The target was an RNA polymerase alpha subunit C-terminal domain-containing protein from Phocaeicola: MGIVEKKLRTMAIRALCQGGFMKVNWCMRNEVKYTIESINVEVLIGTPDEDFKKYRGVGDKVLVEILKIRDKVKSLYNYD

The starting binder was a nanobody, numbered here sequentially rather than by an antibody scheme: QVQLQESGGGLEQPGGSLRLSCATSGVTSSIFLIGWYRQAPGKQRELVATFTRSGNEVYADFVEGRFTISRDNAKNTVYLQMNGLRPEDTAVYYCHAARRDSSTRKFYHYWGQGTQVTVSS

Predicted starting complex, target first:
Amino acid sequence: MGIVEKKLRTMAIRALCQGGFMKVNWCMRNEVKYTIESINVEVLIGTPDEDFKKYRGVGDKVLVEILKIRDKVKSLYNYD
Amino acid sequence: QVQLQESGGGLEQPGGSLRLSCATSGVTSSIFLIGWYRQAPGKQRELVATFTRSGNEVYADFVEGRFTISRDNAKNTVYLQMNGLRPEDTAVYYCHAARRDSSTRKFYHYWGQGTQVTVSS
Repeated sequence: MGIVEKKLRTMAIRALCQGGFMKVNWCMRNEVKYTIESINVEVLIGTPDEDFKKYRGVGDKVLVEILKIRDKVKSLYNYD
Repeated sequence: QVQLQESGGGLEQPGGSLRLSCATSGVTSSIFLIGWYRQAPGKQRELVATFTRSGNEVYADFVEGRFTISRDNAKNTVYLQMNGLRPEDTAVYYCHAARRDSSTRKFYHYWGQGTQVTVSS
């Protein structure tokens, strides 16, 4: 785990919280879990990639981290 | 495979109302989001309101209860009722649909050509 990678993921999580896509409740020791309100799962998955750039601090590198989180959400909710 | 056609834009005074319509055609059964985005000159496109297949209406914070999304499934049409219009609502409003193809699991985005809403004081 690199320091830059950790910062980019943190910025991605903050942007998704700013956009109302998720609440940060708990980080479990062996995995990080995010609580996503059921209303926002469909919106998160259905938001065009570039539209995440409207949130503060989201450039190309942070966007990549956002899309990684989205891919995990797709898997967790059986969209992939 | 999905076509979206907006109508209902125009010029209004602050406090006025407009009703936008988005006619949908093509392969609509796998659409899981349909709604409205807007883009003002020099600004990034932003979500206004969207209707989910699970039955929820999602609104951006700036809507503040002034707009209502609805649909008429018999007419394959989604509406945005805009009340209490403000100059900052001036933008091109786009209908947007997100679709998931179940066989390829690929996601597609569809956009209308947009309808201009202008609110002048």

The site centred on the target's E42, V43, I45 and G46, a helical patch, and P48 in the following loop. The target's D51 and K54 lay to one side, and its K74, Y79 and terminal D80 to the other. The nanobody used all three CDR loops and part of its framework, with its R45 and E46 forming salt bridges to D51 and K54. All structures and effects on binding described here were computed, not measured. Each variant was built on and compared with the template, the best design up to that point.

## Variant 1: positions 54 and 109

The binder was changed from S to D at position 54 and H to Q at position 109. S54 in CDR2 had hydrogen bonded to the target's E42, while H109 in CDR3 lay against G46 and P48. The result was a predicted loss, with no reliable docking. An aspartate beside E42 could be repelled, and glutamine lacks histidine's flat ring, but the two effects could not be separated.

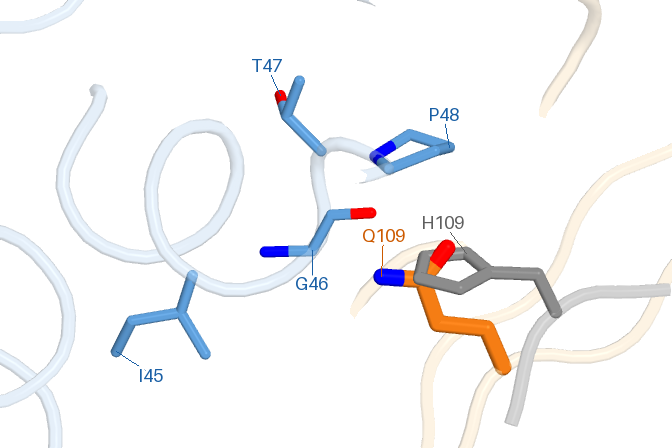
H to Q at binder position 109 near target G46 and P48, with the old side chain gray, the new one orange and target residues blue. Here and below, any dashes link polar atoms that lie close in one sampled model; the discussion ignores those that don't recur across predictions.

## Variant 2: positions 105 and 109

Here R to S at position 105 accompanied H to Q at position 109. R105 in CDR3 had rested on the target's D80 and hydrogen bonded to its backbone, and H109 covered G46 and P48. This variant was expected to be a much weaker binder, and its placement was uncertain. Serine gave up both reach and positive charge near an acidic chain end, which may have compounded any cost at 109.

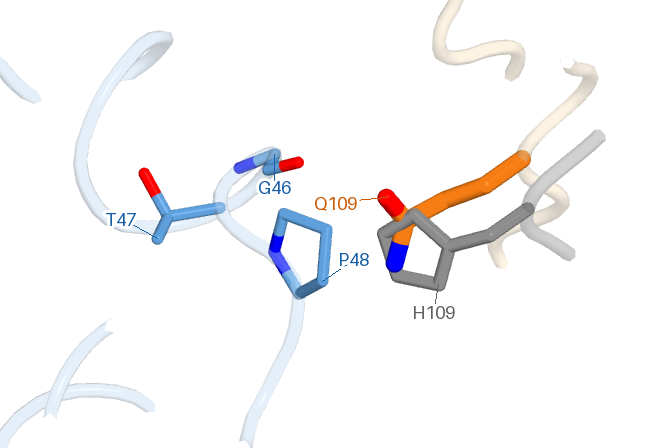
H to Q at binder position 109, with target G46, T47 and P48.

## Variant 3: positions 33 and 56

The substitutions were L to F at position 33 and N to H at position 56. L33 in CDR1 had touched the target's E42, V43 and G46, whereas N56 in CDR2 had no consistent partner. Together they were expected to reduce affinity sharply. No convincing complex emerged. Phenylalanine may have been too bulky against the helix, though the histidine could also have contributed.

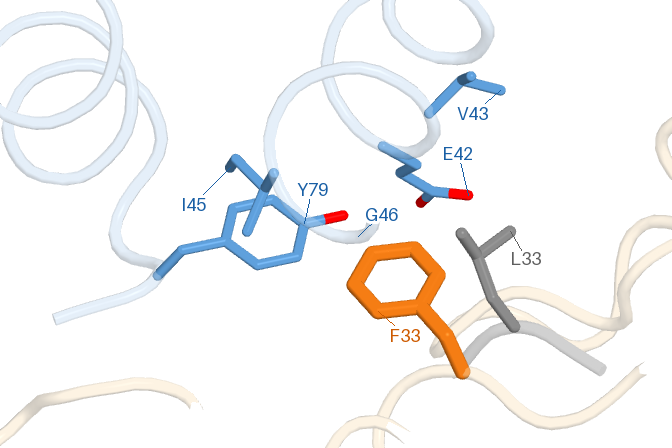
L to F at binder position 33, beside target E42, V43 and G46.

## Variant 4: position 56

N to T at position 56 was tried alone, replacing an asparagine that made no lasting target contact. Predicted binding was essentially unchanged, and the template stayed. Threonine found no regular partner either. The binder's S54 lost its hydrogen bonds to the target's E42, suggesting that those bonds were not decisive in this design.

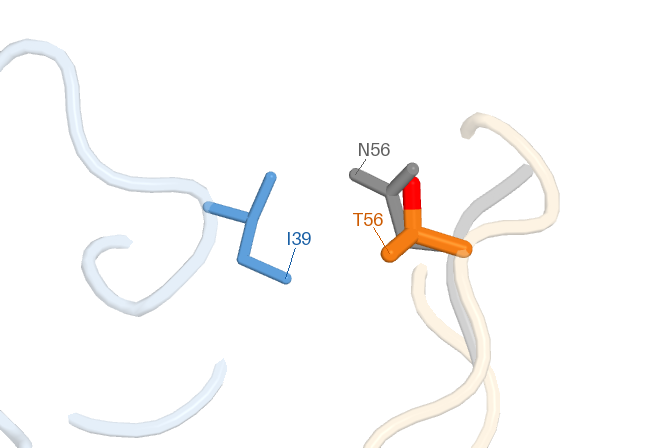
N to T at binder position 56, with target I39.

## Variant 5: positions 96 and 109

H to I at position 96 was paired with H to Q at position 109. Both CDR3 histidines had contacted the target's P48, and H109 also met G46. A large predicted loss followed, leaving no dependable binding geometry. Aromatic rings often stack well on proline, and removing these together plausibly left P48 poorly covered.

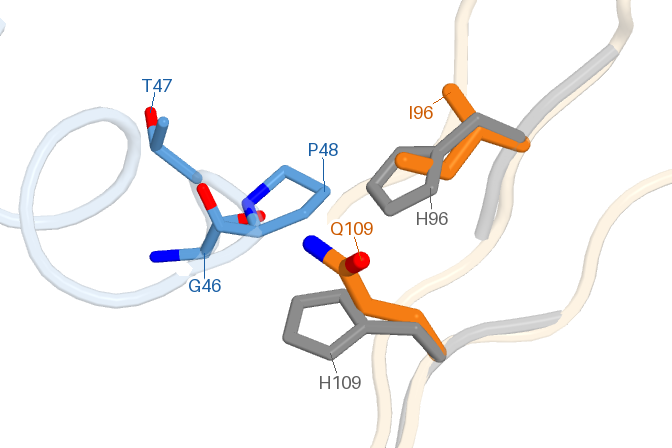
H to I at binder position 96 and H to Q at 109, overlaid on the earlier pose near target G46 and P48.

## Variant 6: positions 32 and 107

This variant carried F to K at position 32 and F to D at position 107. F32 in CDR1 had lain across the target's E42, I45 and G46, and F107 in CDR3 against I45, K74 and Y79. It was a far poorer predicted binder that could not be placed with confidence. Although the new charges looked complementary to E42 and K74, the nonpolar cover over I45 probably mattered more.

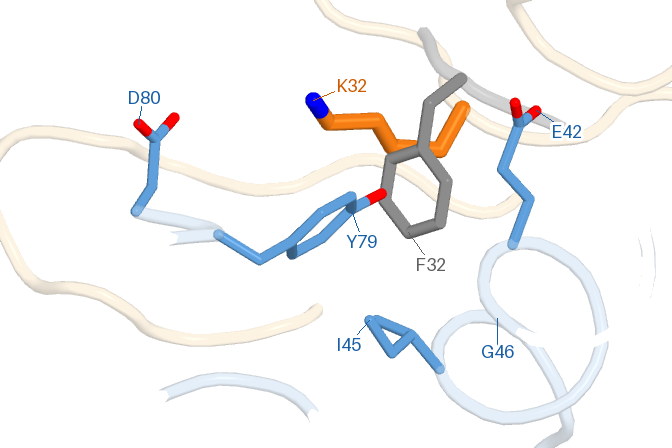
F to K at binder position 32, near target E42, I45, G46 and Y79.

## Variant 7: position 109

The only substitution was H to E at position 109, where the ring had sat on the target's G46 and P48. It was expected to reduce affinity greatly, and the model settled on no trustworthy orientation. Glycine and proline offer a carboxylate no compensating charge, and the target's D49 was nearby, so lost packing and repulsion were both plausible causes.

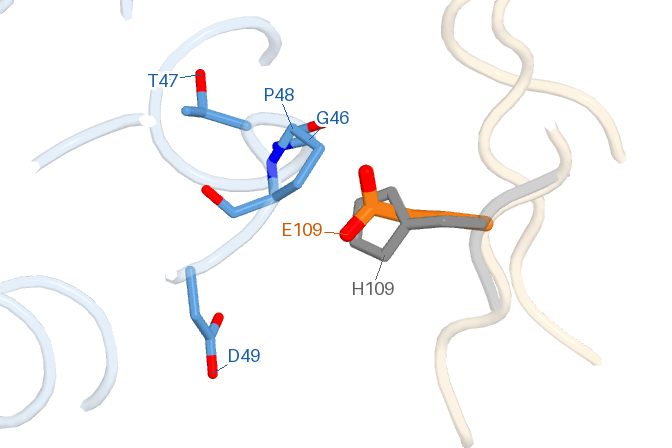
H to E at binder position 109, superposed on the earlier pose beside target G46, P48 and D49.

## Variant 8: positions 105 and 107

CDR3 received R to L at position 105 and F to E at position 107. The arginine had engaged the target's D80, and the phenylalanine I45, K74 and Y79. The predicted loss was large, with no credible docking to inspect. The pair removed a positive charge and added a negative one near the target's acidic terminus, while also discarding a ring. Any of these could have been responsible.

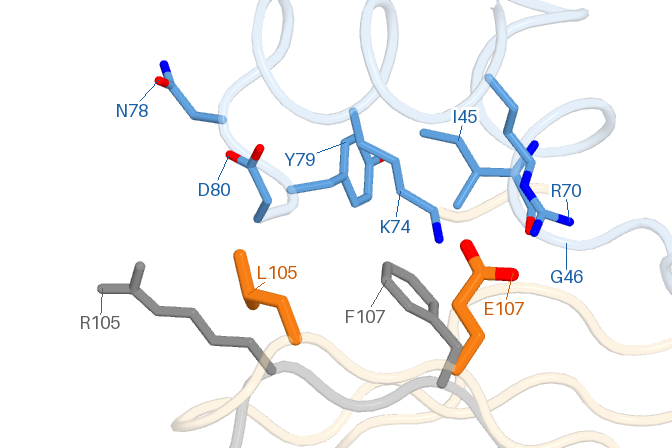
R to L at binder position 105 and F to E at 107, overlaid on the earlier pose near target I45, K74, Y79 and D80.

## Variant 9: positions 33, 56 and 105

The changes were L to R at position 33, N to F at position 56 and R to N at position 105. L33 had contacted the target's E42, V43 and G46, N56 nothing consistently, and R105 the terminal D80. The combination was expected to be a far weaker binder, and its position on the target was unresolved. A long, charged arginine may have fitted badly over V43 and G46, but the other substitutions remained suspects.

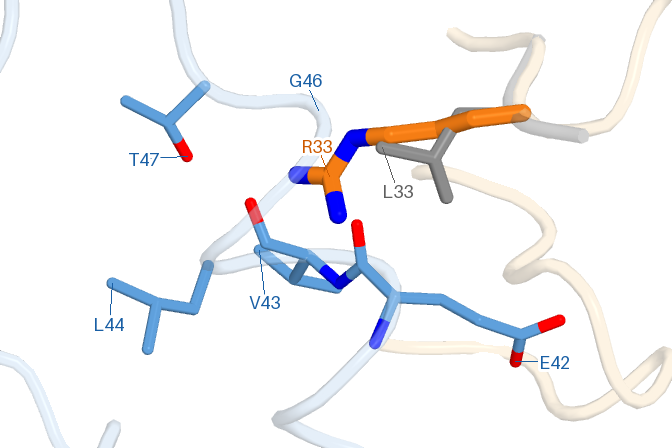
L to R at binder position 33, superposed on the earlier pose by target E42, V43 and G46.

## Variant 10: positions 100 and 105

R to H at position 100 came with R to K at position 105. These CDR3 arginines had touched the target's Y79 and D80 respectively, each hydrogen bonding to its partner's backbone. The pair gave a predicted gain and became the template. H100 kept both the packing and the hydrogen bond at Y79, while K105 stayed against D80 without the hydrogen bond. A compact ring may suit Y79, and lysine preserved the positive charge, but the contacts did not reveal which substitution helped.

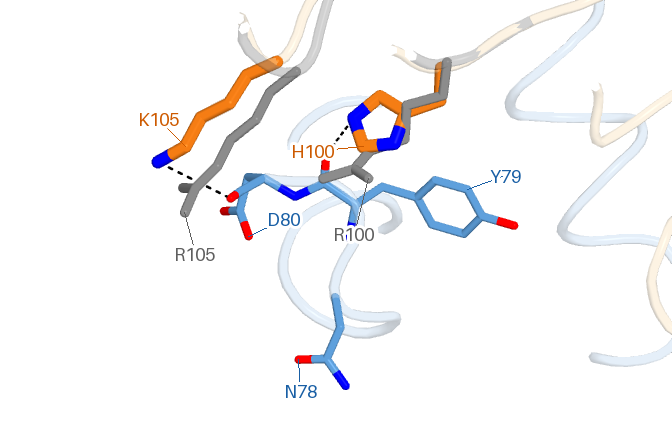
R to H at binder position 100 and R to K at 105, with target N78, Y79 and D80.

## Variant 11: position 32

F to Y at position 32 added a hydroxyl to the ring that lay on the target's E42, I45 and G46. This produced a much poorer predicted binder. Tyrosine retained those contacts and also reached Y79, so the contacts alone did not explain the result. Perhaps the hydroxyl was crowded, or partly buried without a hydrogen bond partner.

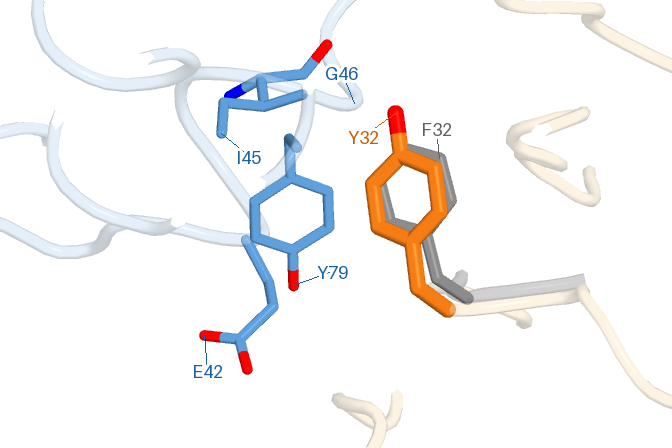
F to Y at binder position 32, among target E42, I45, G46 and Y79.

## Variant 12: positions 52, 54 and 56

CDR2 was given T to S at position 52, S to N at position 54 and N to T at position 56. T52 and S54 had hydrogen bonded to the target's E42, and in this template N56 touched I39. The set was expected to enhance affinity, and all three were carried forward.

S52 kept its hydrogen bond, N54 lay against E42 and bonded to it through the backbone, and T56 only grazed N40 and V43. Elsewhere, the binder's Y37 gained contact with D51 and its T50 with V43, while its Q44 stopped packing against the target's K54. The loop may have seated better. Since T56 alone had been neutral earlier, the benefit probably involved 52, 54 or the combination.

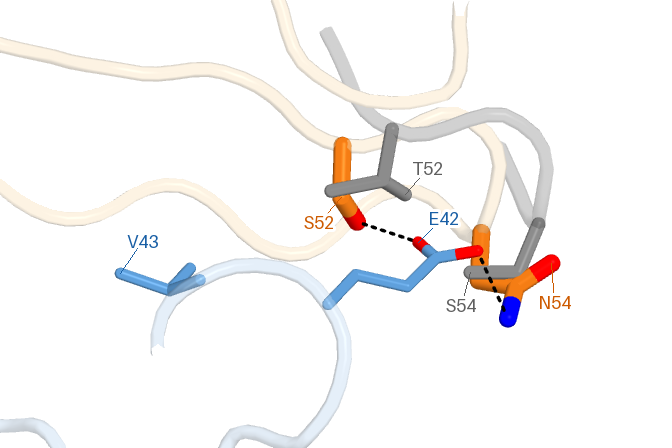
T to S at binder position 52 and S to N at 54, beside target E42 and V43.

## Variant 13: positions 33, 54 and 100

This variant combined L to D at position 33, N to D at position 54 and H to N at position 100. L33 had covered the target's E42, V43 and G46, N54 had bonded to E42, and H100 to the backbone of Y79. The outcome was a large predicted loss without a well-defined complex. Placing two carboxylates near E42 was a likely cause, although the loss of the leucine and histidine packing could also have counted.

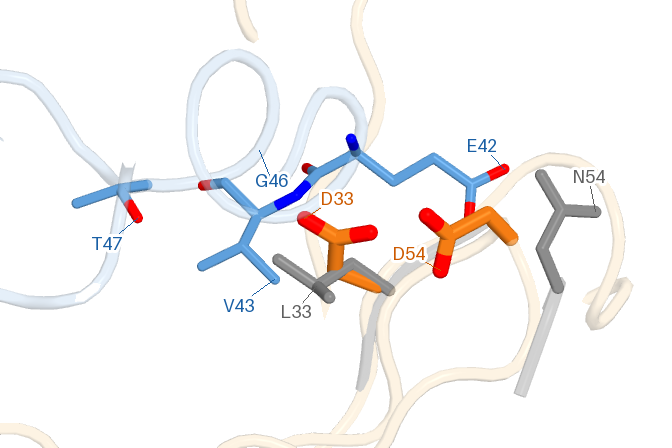
L to D at binder position 33 and N to D at 54, overlaid on the earlier pose near target E42, V43 and G46.

## Variant 14: position 32

F to P at position 32 again replaced the ring over the target's E42, I45 and G46. The variant was expected to be a much weaker binder, and no reliable arrangement was found. Proline could not span the same surface, and its constrained backbone may have distorted CDR1.

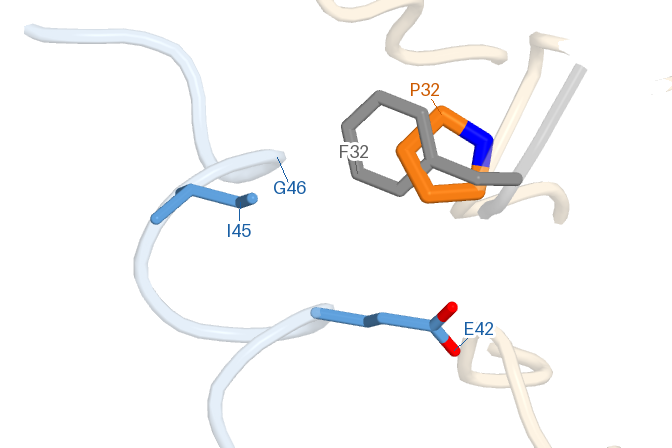
F to P at binder position 32, superposed on the earlier pose with target E42, I45 and G46.

## Variant 15: position 107

F to M at position 107 put a flexible nonpolar chain where the ring had met the target's I45, K74 and Y79. It was expected to reduce affinity substantially. Methionine merely brushed I45, and although the binder's F32 picked up Y79, its N54 lost the backbone hydrogen bond to E42. Being hydrophobic was apparently not enough, and the ring's breadth seemed necessary to bridge these residues.

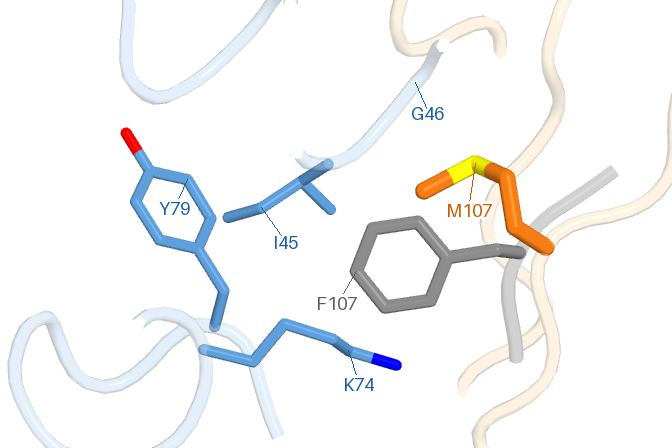
F to M at binder position 107, near target I45, K74 and Y79.

## Variant 16: position 34

I to V at position 34 shortened a CDR1 residue that had no sustained contact with the target. This made a better predicted binder, which became the template. Valine had no steady contact either, but the binder's T56 now rested on the target's N40, and its L33 no longer touched E42. The effect was presumably indirect, perhaps a small adjustment in how the loops were supported.

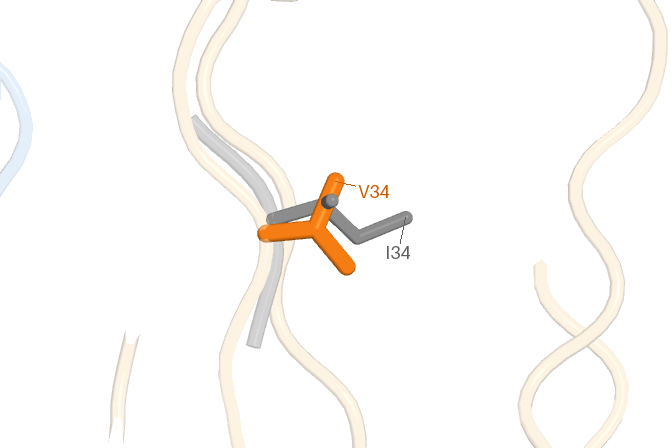
I to V at binder position 34, with no target residue close enough to be drawn.

## Variant 17: positions 58, 96 and 107

The substitutions were V to I at position 58, H to Q at position 96 and F to N at position 107. V58 in CDR2 had touched the target's V43, H96 its P48, and F107 its I45, K74 and Y79. The predicted loss was again large, and the docking uncertain. Losing F107 might have sufficed, given the methionine result, so little could be concluded about the other two.

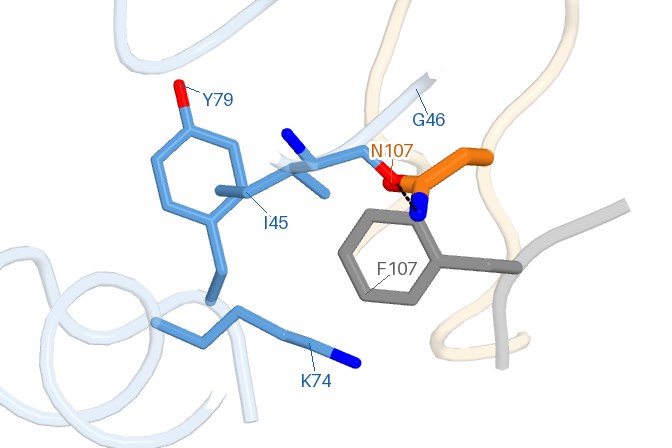
F to N at binder position 107, with target I45, G46, K74 and Y79.

## The best design and what the target wants

The best design was variant 16, a far better predicted binder than the start, with a confidently modelled interface: QVQLQESGGGLEQPGGSLRLSCATSGVTSSIFLVGWYRQAPGKQRELVATFSRNGTEVYADFVEGRFTISRDNAKNTVYLQMNGLRPEDTAVYYCHAARHDSSTKKFYHYWGQGTQVTVSS

It carried V34, S52, N54, T56, H100 and K105, and its unchanged R53 also made a backbone hydrogen bond to the target's E42.

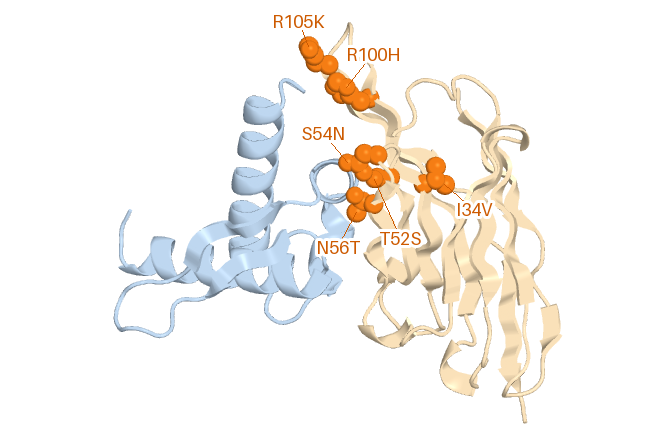
The whole final complex, with the target pale blue, the binder pale orange and side chains that differ from the start as orange spheres.

The predictions favored keeping rings on the target's nonpolar surface: the binder's F32 over I45 and G46, F107 across I45, K74 and Y79, and H109 over G46 and P48. Single substitutions at each caused large predicted losses. The binder's L33 on V43 and G46, and H96 on P48, also looked worth keeping, though neither was varied alone. Its W111 on P48 and the salt bridges from its R45 and E46 to the target's D51 and K54 persisted but were never tested.

Around that core, the predictions favored neutral polar residues facing the target's E42, as in S52 and N54 accompanied by T56. At the target's tail they favored H100 against Y79 together with a positive K105 by D80, and behind the contact surface, valine at binder position 34. They argued against acidic side chains near the target's E42 or P48, and against replacing the central phenylalanines, even with residues as similar as tyrosine at 32 or methionine at 107.